The target is a heme-degrading domain-containing protein from Rhizobium.

Target sequence: MGDEGDGMTIDEQIAVLETELLEIQLPHFDAGVAWRIGAFIHERADTAGKRIACEISRPGQQLFYFAMPGIAPDSEAWIRRKRNVVERFHKSSLLMKLLADKQERPLLERYALAPGDYCASGGGVPIVVKGSGCLGAVTVSGLTQFDDHALGVEALRNVLSTL

Starting nanobody, numbered sequentially along the chain: QVQLVESGGGLVQTGDSLRLSCAASGRTDRIYGMGWFRQAPGKERELVAAIDKNSRQTYYADFAKGRFTISRDNAKNMLYLRMSSLKPEDTAVYYCAAAPNLLLMQRQESVEYWGQGTQVTVSS

Co-folded model of the target and the binder:
């Protein structure tokens, strides 16, 4: 209810997410980088007392996965559906959700997407490599869509600072 | 792991200007969103302004637009709020706040770190 009443307008939120996409450009991505992303997310969530499931992937291949104790098996379905949005659009699942909200038309309806395979909820974040585009995804499930998204972004920024 | 310490509050008159400062220390490398909240007696804490680490994207609440300016010195780990044309309704405790990104600053419950607050009182 009342998008403008929650602080930032939808246009302001979209601008933040578009800036993240442009700023976060890795020099390279491989299984070693995937491990570092996943390990960071696990440590951050564990230290904060939060319970999540997390995947780092490239199309057709899961490179790193964990589910913390107490997370429901259904989280795997949420991860897959969020990842599929990233792979389809090369944008975060949160950005796609907000773009759809701005246009007042559900994402799945606008693009004729199967509900079993896609969802318009934050937590999937593209892994963009400078000069190559989107080569994979960081996908988090278990918190709010904003918190799931933020963990993925934080991890990518952390890894970028060390590469 | 991150500590935030505000300063610069005080008693001023309507129309005056005031600059608040917030010194951040600790593991600040992952803190991309910083900002100011305020809380008047008997009211909920509300976002005043926020700023991103790199892009310098800013957010201002409607009451702050045109009167308040947020800025950030990443080298010194300092956050500032310059408040001008102050009004009695600006009287509140002002809190420095930090989160992993700017979007999380929208909701006080998503803020990860808080300062202890500094009192600003604007007399008629």

All the structures and binding outcomes described here come from computation, and none has been measured.

## Mutant 1: K53W and N101H

Putting K53W in the binder's CDR2 and N101H in its CDR3 gives a higher predicted affinity. Position 53 has no persistent contact as either lysine or tryptophan. H101 keeps the asparagine's hydrogen bond to target E20 and also lies against target H149, A150 and V153. A ring that can both hydrogen-bond and cover helical surface is the likelier source of the gain, though the substitutions are not tested separately. Both pass into the parent sequence, the best design so far, on which the next mutant is built.

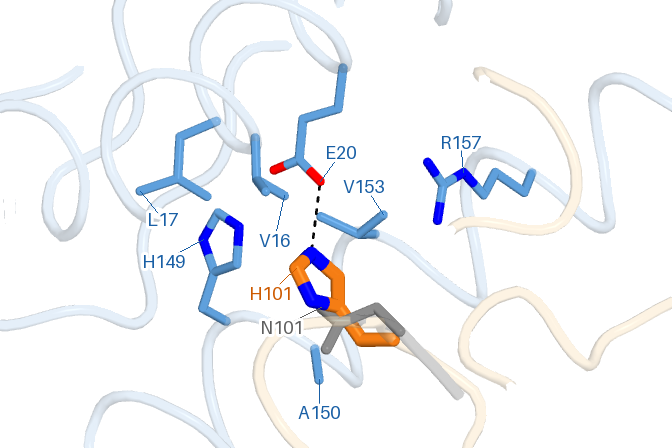
N101H near target E20, H149, A150 and V153, with the old side chain gray, the new one orange and target residues blue. Here and below, any dashes link polar atoms that lie close in one sampled model; some don't hold up in repeat predictions, and the text doesn't count them.

## Mutant 2: H101D and Q106N

With H101D and Q106N, both in CDR3, predicted affinity is much lower. No reliable binding mode emerges, so only the parent's contacts offer clues. Aspartate would put a negative charge beside target E20 and give up the histidine's packing. The shorter asparagine may not reach target M8 and Q13, both of which Q106 hydrogen-bonds to.

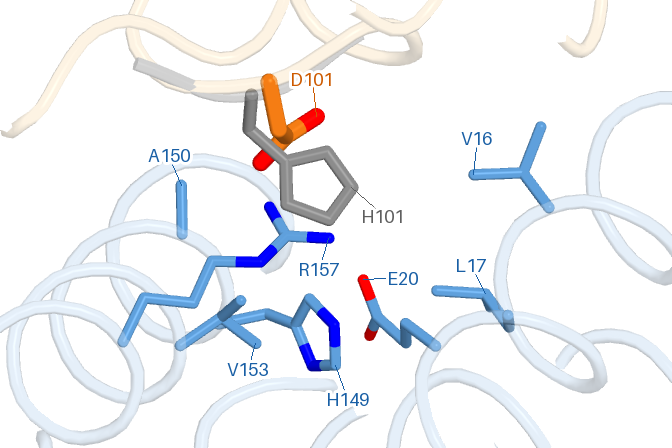
H101D overlaid on the parent's pose, near target E20, H149, A150 and V153.

## Mutant 3: Y59A and L104F

Y59A in CDR2 and L104F in CDR3 lower predicted affinity sharply. Y59 covers target G7, M8 and E12 and hydrogen-bonds to the backbone of target D6, whereas alanine reaches only M8. F104 keeps the leucine's target neighbours, F146, D147 and A150. The salt bridge from binder E112 to target R44 also disappears. Losing the tyrosine ring is a plausible cost, but the bulkier phenylalanine may contribute.

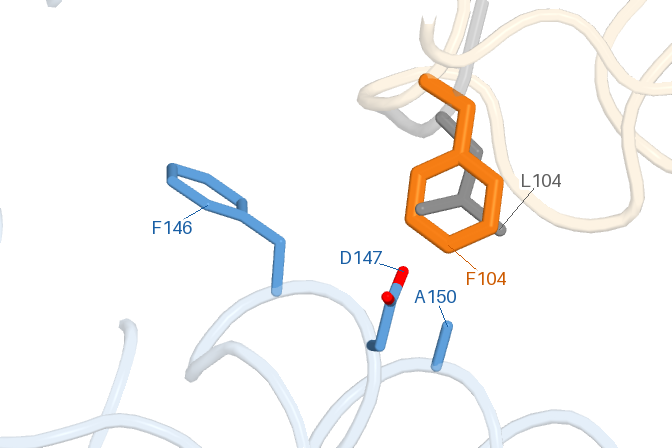
L104F beside target F146, D147 and A150.

## Mutant 4: R30Y and S55P

Predicted affinity is essentially unchanged by R30Y in CDR1 and S55P in CDR2. R30 forms a salt bridge with target E154 but sits near the like charge of target R44; tyrosine exchanges both for packing against target F40 and R44. S55 only grazes the target, and proline makes no lasting contact. Gains and losses seem to cancel, and the parent sequence stays as it is.

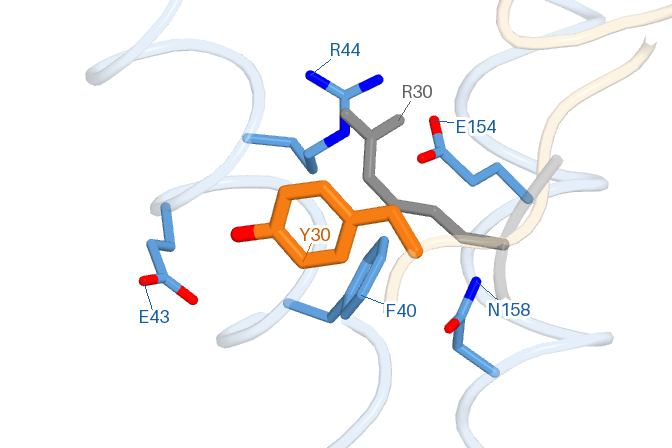
R30Y among target F40, E43, R44 and E154.

## Mutant 5: Y59H and Q106I

Combining Y59H with Q106I lowers predicted affinity. H59 still covers target G7, M8 and E12, but its hydrogen bond goes to E12 instead of the D6 backbone. I106 stays against target M8 and Q13 without the glutamine's hydrogen bonds. Since the packing partners survive, the polar contacts to this end of the target probably matter.

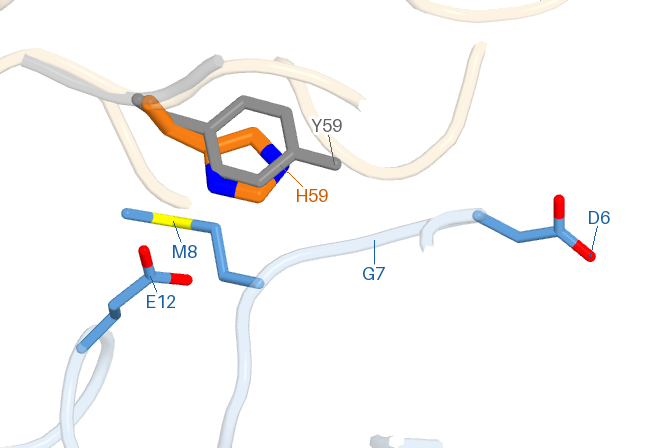
Y59H beside target D6, G7, M8 and E12.

## Mutant 6: S55R and L104R

The pair S55R and L104R has a lower predicted affinity than the parent sequence. R55 finds no stable partner. R104 makes a salt bridge with target D147 and still meets A150, but loses the leucine's packing on target F146. The new ion pair apparently does not make up for the lost hydrophobic contact.

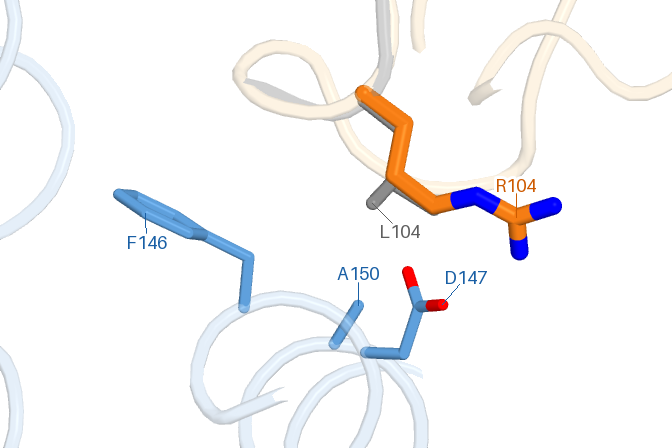
L104R with target F146, D147 and A150.

## Mutant 7: Q106M and E112Q

Predicted affinity falls with Q106M and E112Q, both in CDR3. Methionine packs against target M8 and Q13 and extends to F146, but the glutamine's hydrogen bonds are gone. Neutral Q112 only brushes target R44, where glutamate forms a salt bridge. Either polar loss could outweigh the added packing.

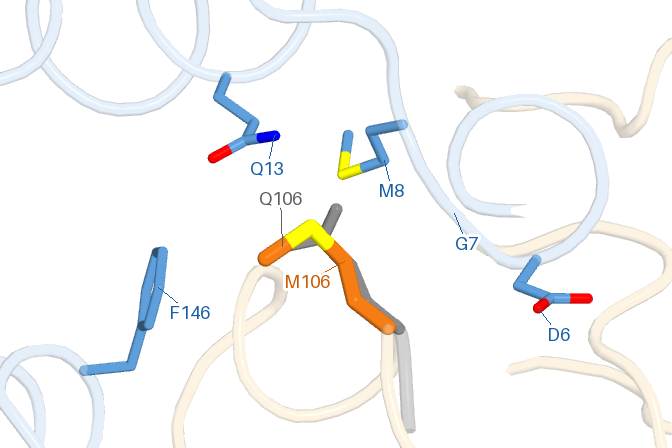
Q106M near target M8, Q13 and F146.

## Mutant 8: L102I and S110N

The CDR3 substitutions L102I and S110N leave predicted affinity about where it was. Position 102 swaps one hydrophobic target partner, M8, for another, V16, and position 110 skims target D147 as either residue. Binder Q57 and Y59 lose some contacts, with no evident net cost. These modest changes seem tolerated, but neither is carried forward.

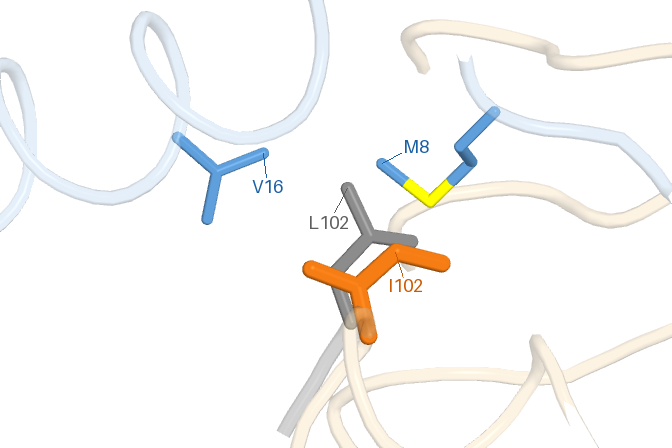
L102I with target M8 and V16.

## Mutant 9: Y59K and P100D

Y59K, together with P100D in CDR3, makes predicted affinity far lower. The binder cannot be placed with confidence. In the parent, P100 rests on target E154, so an aspartate there would probably be repelled. A flexible lysine is also unlikely to replace the flat surface that Y59 lays over target G7 and M8, even with the acidic E12 nearby.

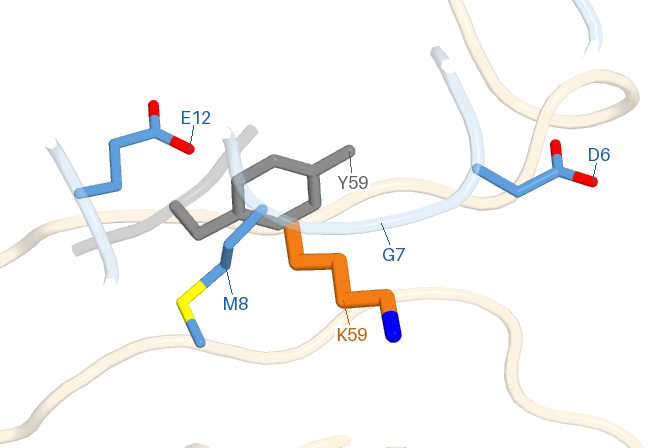
Y59K near target D6, G7, M8 and E12.

## Mutant 10: Q57S and H101N

A large drop in predicted affinity follows Q57S in CDR2 and the reversion H101N. The modelled complex is too uncertain to read. In the parent, Q57 lies along target V16 and T19, hydrogen-bonding to T19 and the A15 backbone, and serine is probably too short to do this. Asparagine at 101 would also forfeit the ring's packing against target H149, A150 and V153.

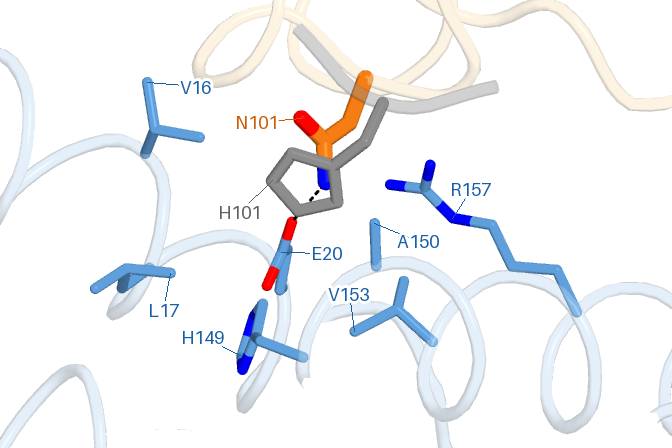
H101N among target E20, H149, A150 and V153.

## Mutant 11: Y59E and L104D

With Y59E and L104D, predicted affinity is far below the parent's. There is no dependable pose, but each substitution replaces a packing side chain with a carboxylate near an acidic target residue: E12 for position 59, D147 for position 104. Repulsion and lost hydrophobic contact are both likely.

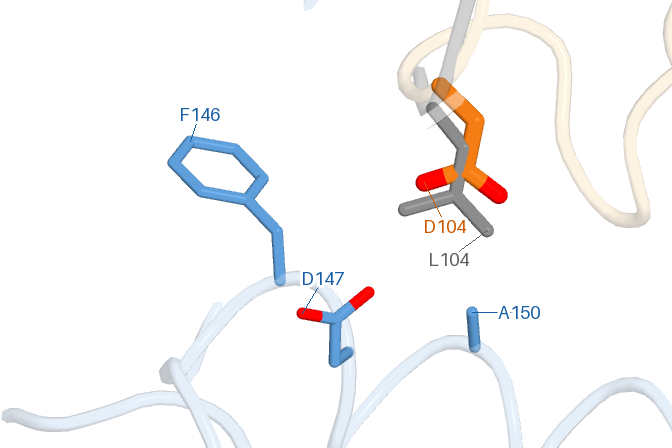
L104D overlaid on the parent's pose, beside target F146, D147 and A150.

## Mutant 12: Y32I and L104F

Pairing Y32I in CDR1 with L104F gives a much lower predicted affinity. The local contacts do not explain it: I32 still meets target R157, and F104 still meets target F146, D147 and A150. The whole binder shifts, however, and its Y59, P100 and H101 each lose a packing contact. Both mutants containing L104F fare badly, which suggests that the ring is too bulky here, though it is never tested alone.

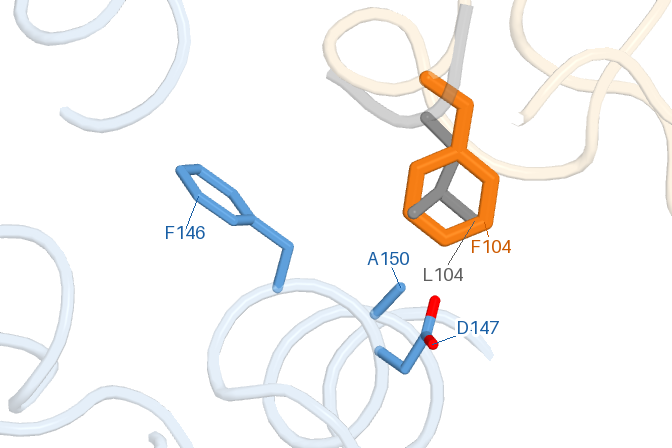
L104F against target F146, D147 and A150.

## Mutant 13: D52T and R107H

With D52T in CDR2 and R107H in CDR3, predicted affinity is higher. D52 has only a marginal contact with target R157, and T52 has no persistent partner. R107 is likewise unengaged, whereas H107 packs against target F146. Elsewhere, binder Y32 and S110 gain hydrogen bonds to target E23 and D147 respectively, and L102 picks up target V16, while Q106 loses its packing on target M8. Ring-to-ring contact at F146 is an attractive explanation, but removing a negative charge near target E23 could also help. Both substitutions join the parent sequence.

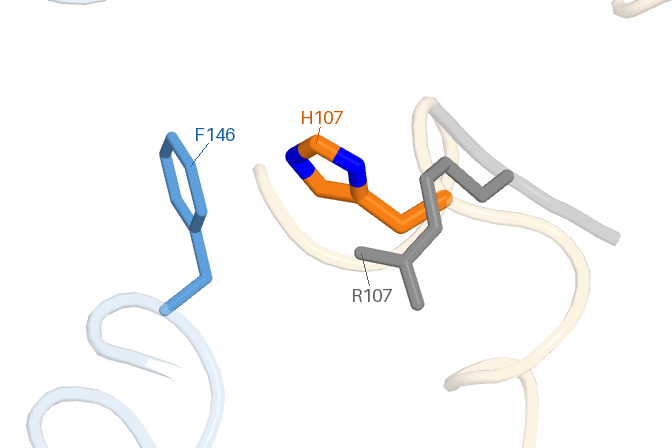
R107H beside target F146.

## Mutant 14: H101D and Q106N

Repeated on the new parent sequence, H101D and Q106N again lower predicted affinity greatly. As before, no trustworthy pose is found. The added contact at target F146 apparently cannot offset an acid facing target E20, combined with a shorter reach toward target Q13.

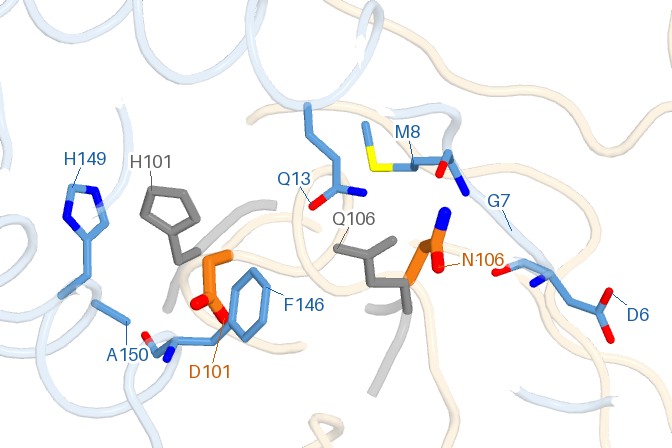
H101D and Q106N overlaid on the parent's pose, with target M8, Q13, F146, H149 and A150.

## Mutant 15: H101N and H107R

The reversions H101N and H107R send predicted affinity much lower. N101 makes only glancing contact with target E20, H149 and A150, and R107 with target T144 and F146. The binder moves, and its L103 comes away from target M8 and V16. This suggests that the two histidines, in unknown shares, help seat the hydrophobic stretch of CDR3 between them.

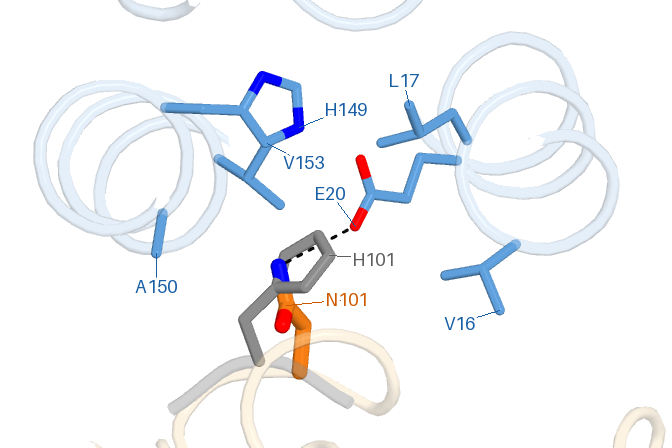
H101N near target E20, H149, A150 and V153.

## Mutant 16: Y32Q and E112Q

Y32Q with E112Q reduces predicted affinity. Q32 keeps the contact with target R157 but loses the tyrosine's hydrogen bond to target E23, and Q112 lets go of target R44. Both mutants carrying E112Q fall below their parents, consistent with a useful salt bridge, although each also loses hydrogen bonding at its other site.

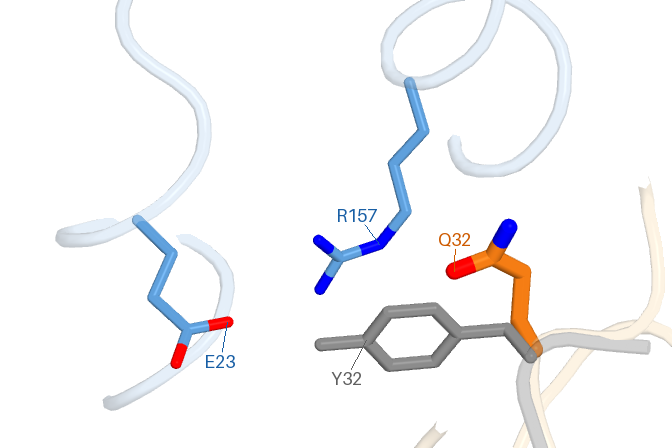
Y32Q with target E23 and R157.

## Mutant 17: P100R and H107L

Predicted affinity drops steeply with P100R and H107L. No convincing complex is modelled. Arginine might seem to complement target E154, yet mutants with either charge at position 100 do poorly, so the compact, rigid proline may matter for the shape of CDR3. Leucine may also fit target F146 less well than the flat histidine ring does.

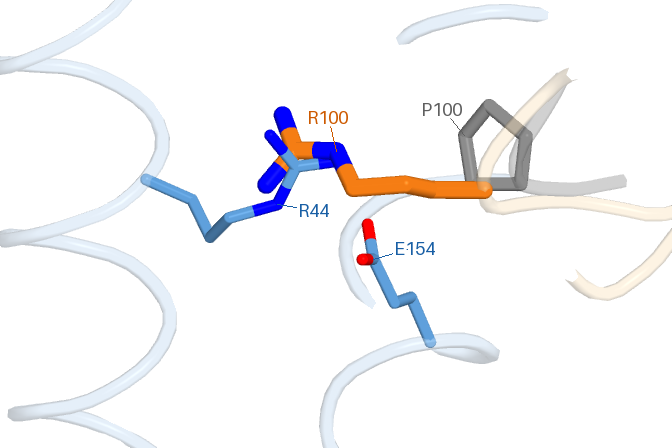
P100R overlaid on the parent's pose, near target R44 and E154.

## Mutant 18: L103E and H107D

L103E and H107D, both in CDR3, give a far lower predicted affinity. The binder's placement becomes uncertain. In the parent, L103 sits among target M8, Q13, V16, L17 and F146, a largely nonpolar patch where burying a carboxylate should be costly. D107 would put another charge against F146, close to the target's acidic D147.

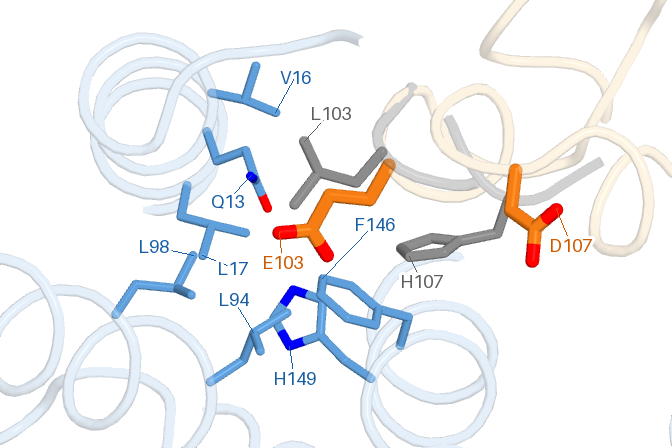
L103E and H107D overlaid on the parent's pose, with target Q13, V16, L17 and F146.

## The final design

The best design is mutant 13, which carries D52T, K53W, N101H and R107H. Its predicted affinity is much higher than that of the starting nanobody, and its interface is modelled with confidence.

Final sequence: QVQLVESGGGLVQTGDSLRLSCAASGRTDRIYGMGWFRQAPGKERELVAAITWNSRQTYYADFAKGRFTISRDNAKNMLYLRMSSLKPEDTAVYYCAAAPHLLLMQHQESVEYWGQGTQVTVSS

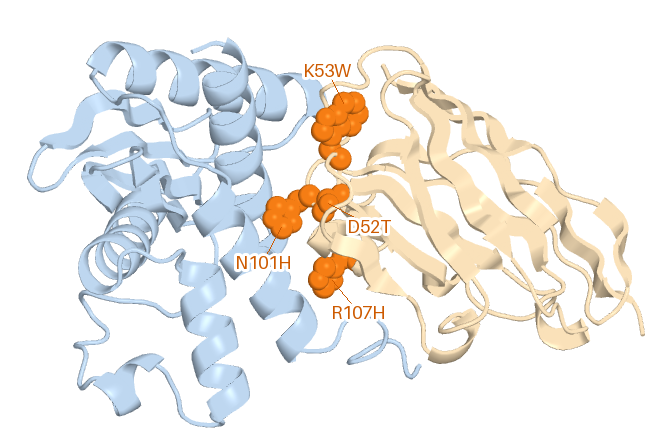
The whole final complex, with the target pale blue, the binder pale orange and the side chains that differ from the start as orange spheres.

## What this target wants from a binder

The predictions favor a CDR3 that brings leucines and small rings to the target's helices. Binder L103 fills the patch around target M8, V16, L17 and F146, and L104 covers target F146 and A150, while position 102 appears to accept leucine or isoleucine. On either side, H101 combines packing with a hydrogen bond to target E20, H107 lies against target F146, and P100 may hold the loop in shape.

Around this core, they favor tyrosine at binder position 59 over the target's G7–M8 loop, and side chains long enough to make specific polar contacts: Q57 to target T19, Q106 to target Q13, Y32 to target E23 and E112 to target R44. Binder positions 30 and 55 look more permissive, and T52 and W53 are retained without a steady contact of their own.

Because the substitutions come in pairs, these individual roles remain inferences. Taken together, the predictions argue against acidic residues at binder positions 59, 100, 101, 103, 104 and 107, and against replacing a packing residue with lysine or arginine merely because a target acid is nearby. They also disfavor extra bulk at 104 and trading the hydrogen bonds of Q106 for hydrophobic contact.